Side-chain swaps in a minibinder against a DUF3575 domain-containing protein

Target, a DUF3575 domain-containing protein from Flavobacteriaceae: MKKIMLILLFLSFILNGHAQDETNKLKLHSISLAPLNLYFANRDGGFVVNLDVGFNYGKHIFKVYAGQGSQFKINFIGEAIQDSFDEYNIMYGRELQINEWLHIDFFGGLGFFNFKYDENSRREYTKGSVGLPLQSKIRFNINKNVALGLQLHSNINSATSIYQPGIFVQWRL

Starting binder, 76 residues long: GPPSSDELRRRADDAFRVLRRARDESRASGDDSPAGFARIAREATAAAFTLHAVLVEALEQGDLEVVADVVRRILN

Predicted starting complex, target first:
């Protein structure tokens, strides 16, 4: 019974998708790079780089995201304490058009957040957590294929919540 | 202290009102001056970041009703 229901649902999706225009197919939508942003966490701050690849199904945007950040190295005592993190997320969101040159994009999802303590290169601790990423972009379209703007990315997790303001460049396909 | 659920909803309402106004003004009269572009961009940016901050705070407080309300309004 359940297998028959799944087959019928799958066939229904295929038949509806076949009868739809191209806006009802999953397509590669965009690639975004945030090459040098800031991050702020509970005990430190630093630099972060992140990348996302977006796919759209009509107006729905799905993203795969990877980001990595490192402490500013602002230890005034001079020894190397350099915390770092990485995060890997799947996100869903929508693009809101304000006008032809200005858009507001919102994304949320879940993923894995890994925080690494680096104490003078002598001792490392890692603390991994499921994370709740939230991302907002203020997007200025340069032309039909290139955009840039401001990005605010947050990750709420049990290791250390982070907040990342910065810039991005985006290639729209 | 942390903002109440009602305060978060008020901030979200204000931000959505600003976004709607920015969209309406852009389509109705079309202020093409550099100052007009800057004003619209500044207002929309502040509103979007306000919504982002509301969502972060609501998630941290576990206020799922505020989260759901804001997300629903973004998606519609």
């Amino acid at each position: 019974m359940k297998k028959i229901m799944l087959i019928l649902l799958f066939l229904s999706f295929i038949l509806n998708g076949h009868a739809q225009d191209e806006t009802n197919k999953l397509k590669l939508h965009s690639i975004s790079l945030a090459p040098l942003n800031l991050y702020f966490a509970n005990r430190d701050g630093g630099f972060v780089v992140n990348l996302d690849v977006g796919f759209n199904y009509g107006k729905h945007i799905f993203k795969v995201y990877a980001g990595q950040g490192s402490q500013f190295k602002i230890n005034f005592i001079g020894e190397a304490i350099q915390d770092s993190f990485d995060e890997y997320n799947i996100m869903y969101g929508r693009e809101l058009q304000i006008n032809e040159w200005l858009h507001i994009d919102f994304f949320g999802g879940l993923g894995f957040f890994n925080f690494k303590y680096d104490e003078n290169s002598r001792r490392e601790y890692t603390k991994g957590s499921v994370g709740l990423p939230l991302q907002s972009k203020i997007r200025f379209n340069i032309n039909k294929n290139v955009a840039l703007g401001l990005q605010l990315h947050s990750n709420i997790n049990s290791a250390t919540s982070i907040y990342q303001p910065g810039i991005f460049v985006q290639w729209r396909l | 202290g942390p903002p109440s659920s009602d305060e978060l909803r008020r901030r979200a309402d204000d931000a959505f009102r600003v976004l709607r106004r920015a969209r309406d003004e852009s389509r109705a009269s079309g202020d093409d001056s550099p100052a007009g572009f800057a004003r619209i961009a500044r207002e929309a940016t502040a509103a979007a970041f306000t919504l982002h901050a509301v969502l972060v705070e609501a998630l941290e407080q576990g206020d799922l009703e505020v989260v759901a309300d804001v997300v629903r309004r973004i998606l519609n």

The site lies mostly on the target's β-strands. It is rich in hydrophobic side chains, including I104, F106, L134, I138, L152 and I156, with the polar S136 and S154 among them and W101 on a loop. The starting binder lays helix 2 across this surface, while helix 1 reaches target Q97 and N99 and helix 3 meets target Y92, R94 and F106.

All structures and binding outcomes here are computed predictions, and none comes from an experiment. Each variant is compared with the parent sequence, meaning the best design up to that point, and every swap is in the binder.

1. Problem: What does reversing a charge on helix 1 with R27D do? Solution: The modelled interaction stays about the same, and the parent sequence is kept. Neither arginine nor aspartate makes a lasting contact with the target, which probably explains why the charge matters so little. On the binder's helix 2, L55 takes over from L59 in touching target L134.

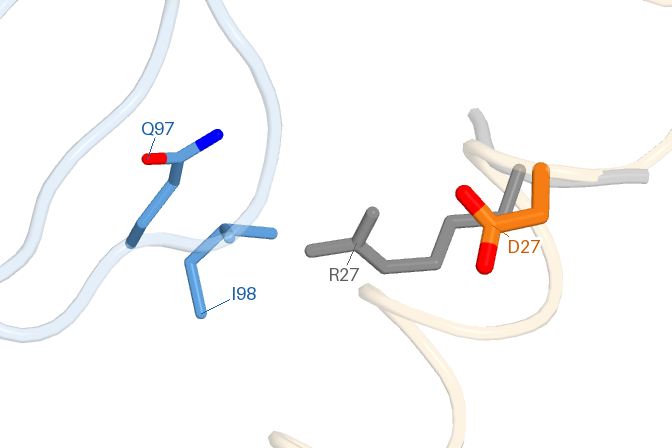
R27D near target Q97 and I98, with the old side chain in gray, the new one in orange and target residues in blue. In every panel, a dashed line is a polar contact in that particular model; some don't hold up in repeat predictions, and the text doesn't count them.

2. Problem: How does V56A, on helix 2, affect binding? Solution: The modelled interaction gets stronger, and V56A joins the parent sequence. Alanine rests against target Y163 as valine does, while binder E60 moves its hydrogen bond from target Y163 to S161. Alanine generally suits a helix better than β-branched valine, so it may supply the same contact with less strain.

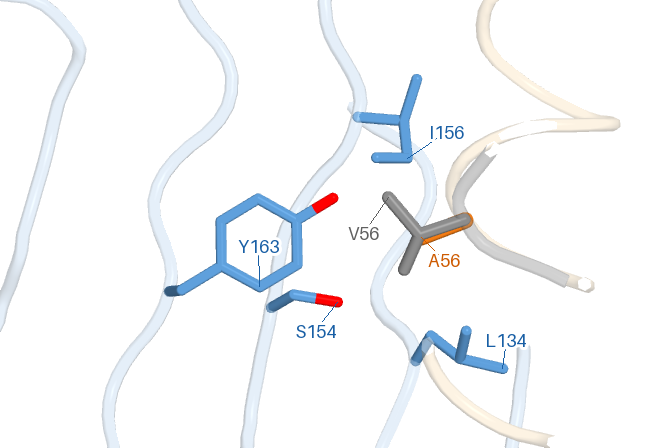
V56A among target L134, S154, I156 and Y163.

3. Problem: What happens when H52Y exchanges one aromatic ring for another on helix 2? Solution: The swap is expected to reduce affinity greatly and is dropped. Histidine nestles against target L134, Q135, S136 and L152 and forms hydrogen bonds with S136 and S154. With tyrosine, the binder cannot be placed reliably, so its contacts are unknown. The longer side chain probably cannot fit where histidine's compact ring, with its two nitrogens, engages both serines.

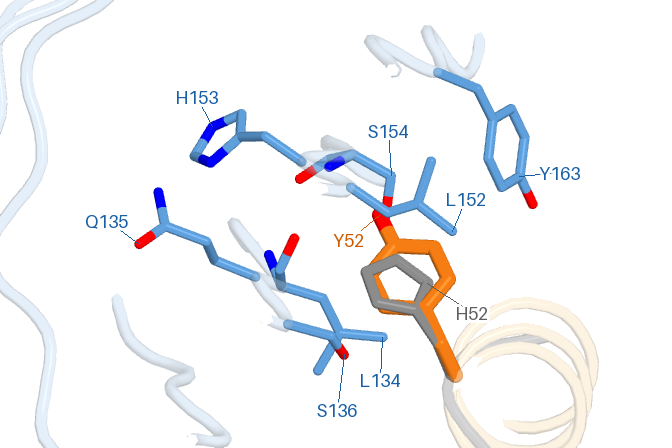
H52Y superimposed on the parent's pose, with target L134, S136, L152 and S154 among the residues drawn.

4. Problem: What follows from L51W, which puts a large ring on helix 2? Solution: The modelled interaction gets weaker, so L51 stays. Leucine lies against target F106, whereas tryptophan meets L96 instead. Binder S26 also loses its hydrogen bond and packing with target N99, and binder F49 loses contact with target S136. These scattered losses suggest that the bulky indole shifts how the binder sits.

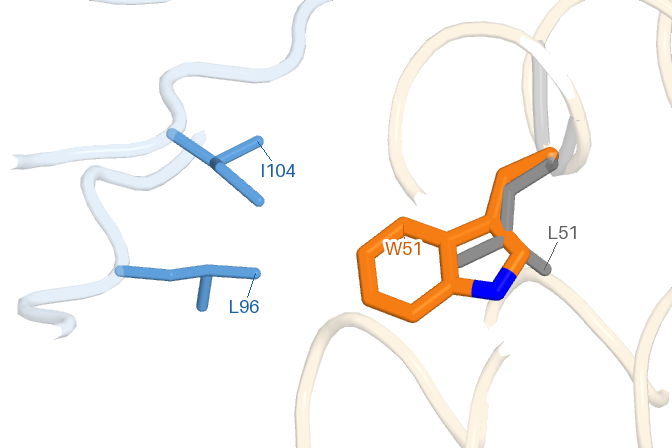
L51W beside target L96 and I104, with the old binder superimposed on the new pose.

5. Problem: How does the binder respond when F37G removes a side chain from helix 2? Solution: This swap is expected to enhance affinity and is carried forward with V56A. Phenylalanine presses against target W101, while glycine only grazes it. The reduced contact does not itself explain the gain. One possibility is that a large ring is awkward to accommodate beside this target loop.

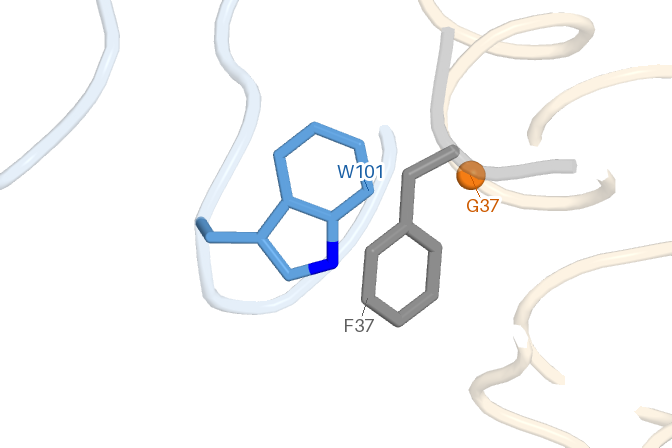
F37G next to target W101.

6. Problem: Does E60V, which removes a charge from helix 2, make a difference? Solution: Predicted affinity hardly moves, and E60 is retained. Glutamate leans on target I156 and accepts a hydrogen bond from S161, while valine keeps only the I156 contact. Either that bond is worth little or valine's hydrophobic surface makes up for it.

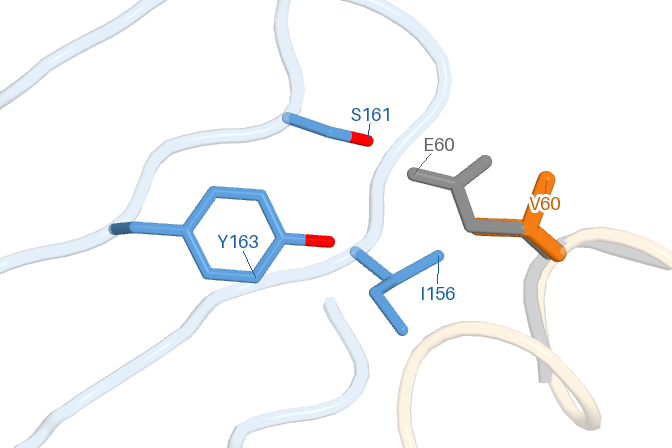
E60V with target I156, S161 and Y163.

7. Problem: What about E60Q, an amide of similar size at the same position? Solution: The modelled interaction is again about as strong, so the parent sequence stands. Glutamine also touches target I156 without bonding to S161. Taken with valine, this suggests that the hydrogen bond and the negative charge are both dispensable.

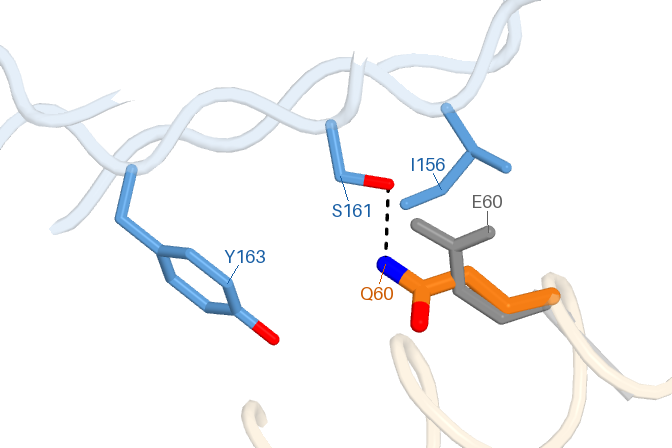
E60Q with target I156, S161 and Y163.

8. Problem: What comes of trading a ring for a flexible chain with F49M on helix 2? Solution: No clear change in affinity is expected, and F49 remains. Phenylalanine covers target S136, I138 and L152, of which methionine keeps only L152. Binder A48 picks up target I138, while binder H52 loses a contact with target H153. The hydrophobic packing may simply be redistributed at little cost.

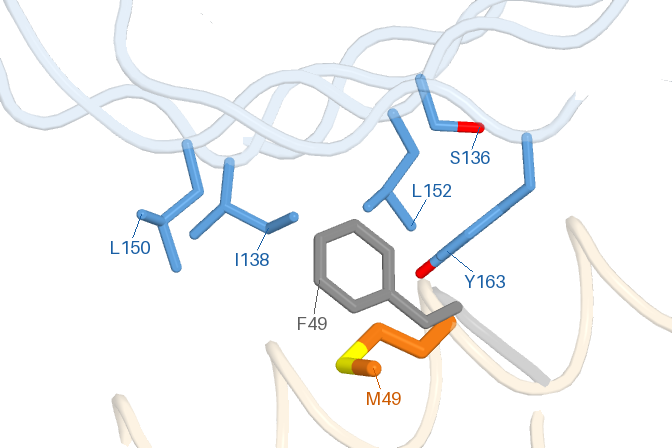
F49M among target S136, I138, L150, L152 and Y163.

9. Problem: How does L19M fare on helix 1? Solution: It leaves predicted binding essentially unchanged and is not adopted. Leucine only brushes target I98 and I104, whereas the longer methionine settles against both and reaches L96. The added contact brings no evident gain, perhaps because holding a flexible side chain still has its own cost.

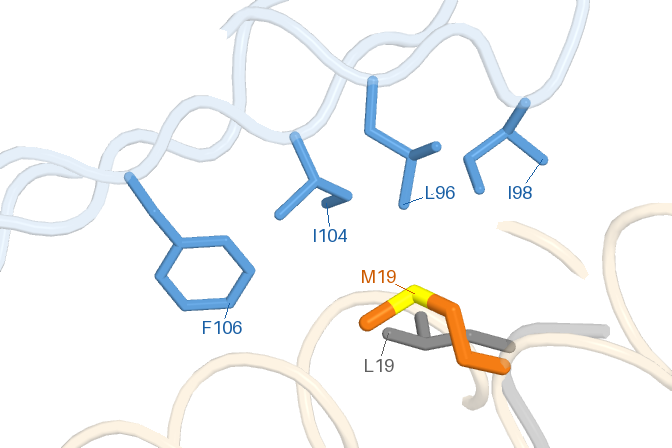
L19M facing target L96, I98, I104 and F106.

10. Problem: What is the effect of lengthening a helix 2 side chain with A56M? Solution: The modelled interaction holds level, and the parent sequence keeps A56. Methionine extends alanine's contact with target Y163 to L134, S154 and I156, while binder H52 parts from target H153. Since a long side chain fits here, valine's disadvantage more plausibly comes from its branching than from its size.

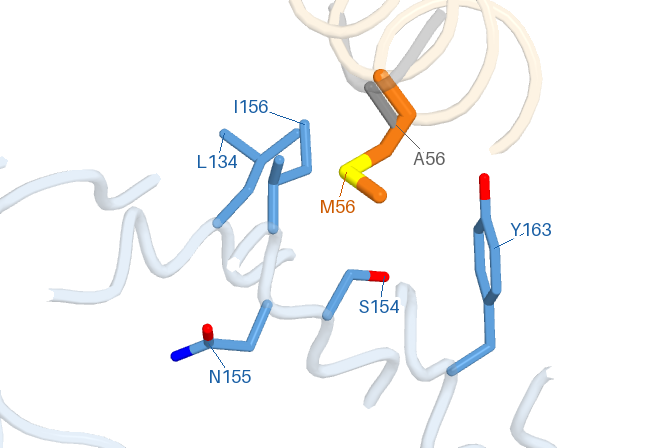
A56M among target L134, S154, N155, I156 and Y163.

11. Problem: Does adding a methyl group to helix 2 with G37A alter binding? Solution: Expected affinity is much the same, so G37 stays. Alanine turns glycine's faint touch on target W101 into a fuller contact. That contact appears to add little, although there is evidently room for a small side chain.

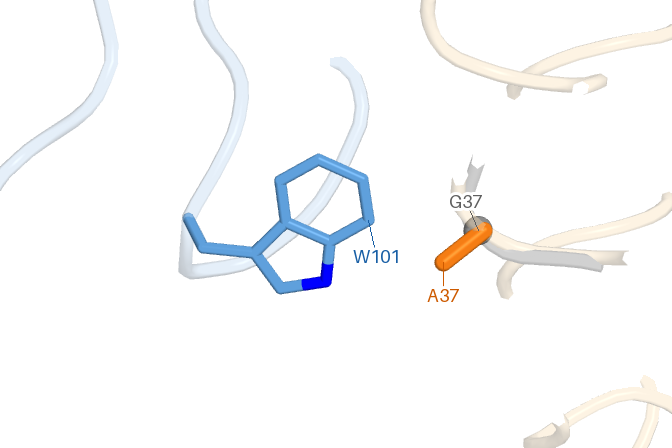
G37A next to target W101.

12. Problem: What does G37P do by restricting the backbone at that position? Solution: The modelled interaction gets neither clearly stronger nor weaker, and the swap is set aside. Proline sits against target W101, which glycine scarcely reaches, and binder H52 loses its contact with target H153. Proline often disrupts helices but can be accepted near their beginnings, which may apply this early in helix 2.

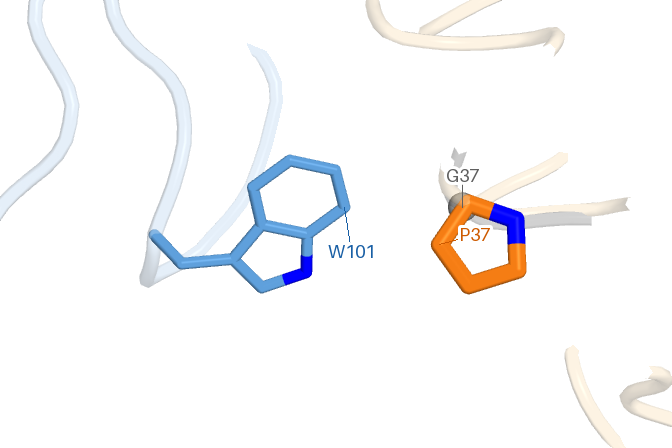
G37P next to target W101.

13. Problem: How does H52Y behave now that the parent sequence also carries F37G? Solution: The modelled interaction again gets far weaker, and H52 is kept. In the parent, histidine bonds to target S136 and S154 and fits against L134, Q135, S136, L152 and H153. The tyrosine variant yields no trustworthy arrangement of the two proteins. The same result in both backgrounds supports the inference that this partly polar spot suits histidine's size and bonding geometry.

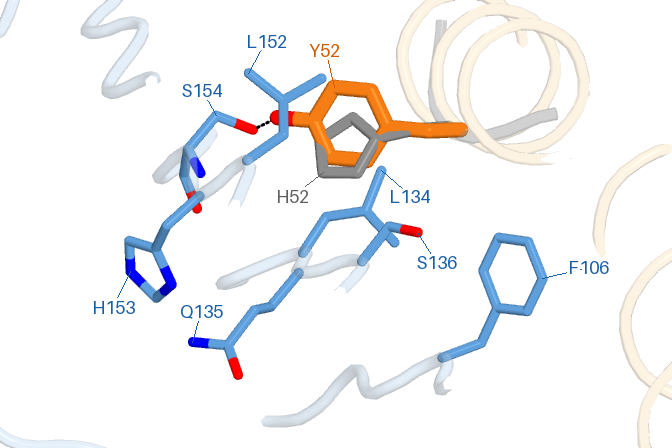
H52Y with target F106, L134, Q135, S136, L152, H153 and S154.

14. Problem: What happens when L55I moves a side-chain branch on helix 2? Solution: Affinity is predicted to be similar, leaving L55 in place. Isoleucine makes fuller contact with target L134 than leucine does, but binder F49 no longer touches target S136. These small changes may offset each other, or neither may matter much.

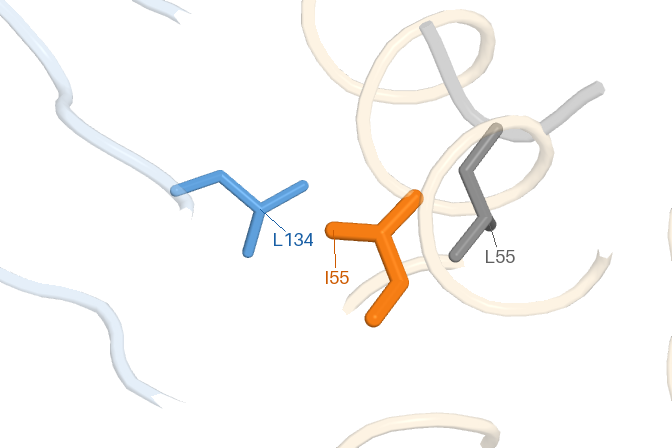
L55I beside target L134.

15. Problem: How does R27S, a small polar residue on helix 1, compare with the parent sequence? Solution: The two are about equal in modelled strength, so R27 remains. Serine, like arginine and aspartate, has no persistent partner on the target. This position seems to lie outside the working interface.

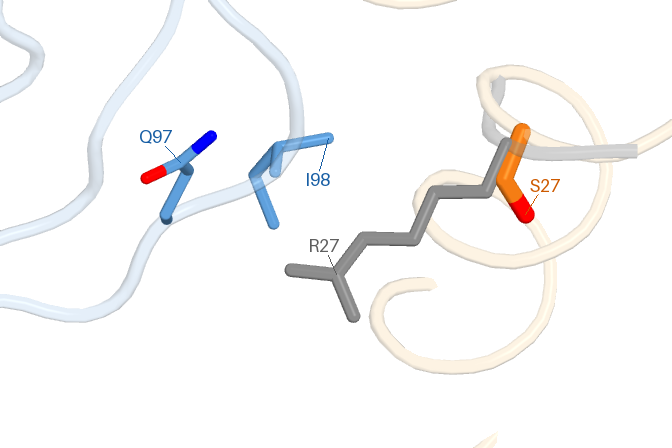
R27S near target Q97 and I98.

16. Problem: What results from introducing an aromatic ring on helix 2 with T45Y? Solution: The swap is expected to reduce affinity, and the parent sequence retains T45. Threonine rests on target I138, and tyrosine keeps that contact while adding L150. The contacts alone do not account for the loss. The larger ring may fit awkwardly or place its hydroxyl in unfavorably hydrophobic surroundings.

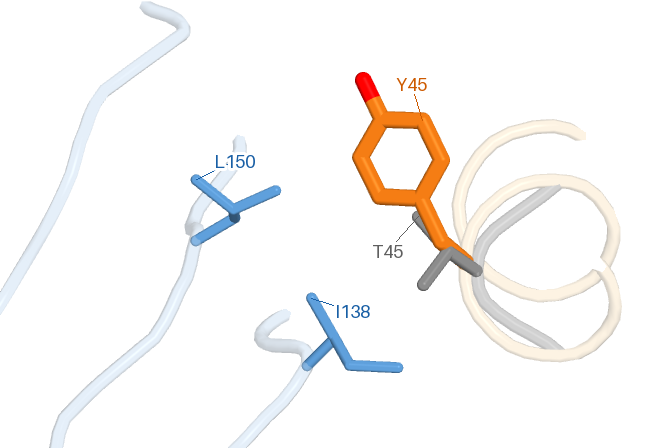
T45Y facing target I138 and L150.

17. Problem: What does A22L do by enlarging a hydrophobic side chain on helix 1? Solution: The modelled interaction shows no real change, and A22 is kept. Both residues only skim target I98, so the extra carbons apparently find little to bury. Binder S26 switches its hydrogen bond from target N99 to the backbone of I98.

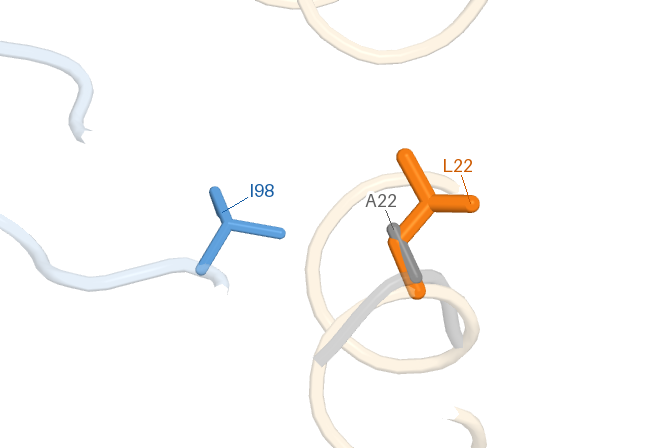
A22L beside target I98.

The best design overall is F37G/V56A, whose modelled interaction is much stronger than that of the starting binder and whose interface is predicted with confidence.

Final binder: GPPSSDELRRRADDAFRVLRRARDESRASGDDSPAGGARIAREATAAAFTLHAVLAEALEQGDLEVVADVVRRILN

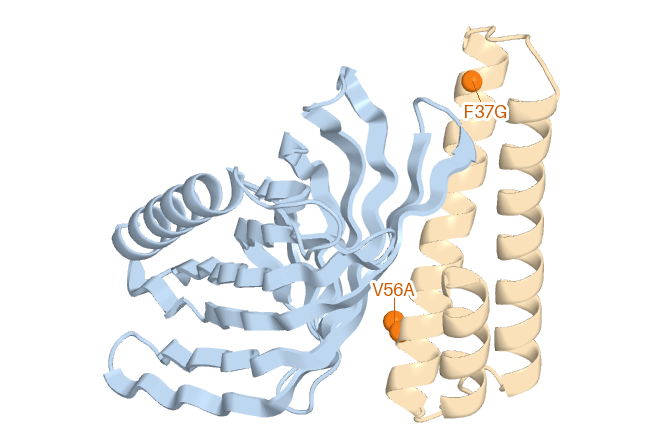
The whole final complex, with the target in pale blue, the binder in pale orange and the changes F37G/V56A as orange spheres.

The predictions favor a binder that lays a largely hydrophobic helix across the target's strands, with histidine at binder position 52 bonding to target S136 and S154. Along that helix, binder A41 meets target W101 and F140, T45 meets target I138, A48 and L51 meet target F106, F49 meets target L152, and L59 and E60 meet target I156. The flanking helices add contacts from binder R23 and S26 to target I98 and N99, and from binder I74 and L75 to target F106, Y92 and R94, although no swap tests those binder positions.

At binder position 37, the predictions prefer a compact residue, whether glycine, alanine or proline, to phenylalanine. At 56 they prefer alanine to β-branched valine, with methionine doing about as well as alanine. Positions 19, 22, 49 and 55 accept the hydrophobic alternatives tried, position 60 needs no negative charge, and position 27 is indifferent to the charges tested. The swaps to avoid are tyrosine at 52 above all, then tryptophan at 51 and tyrosine at 45. On this surface, touching more target residues does not by itself raise predicted affinity.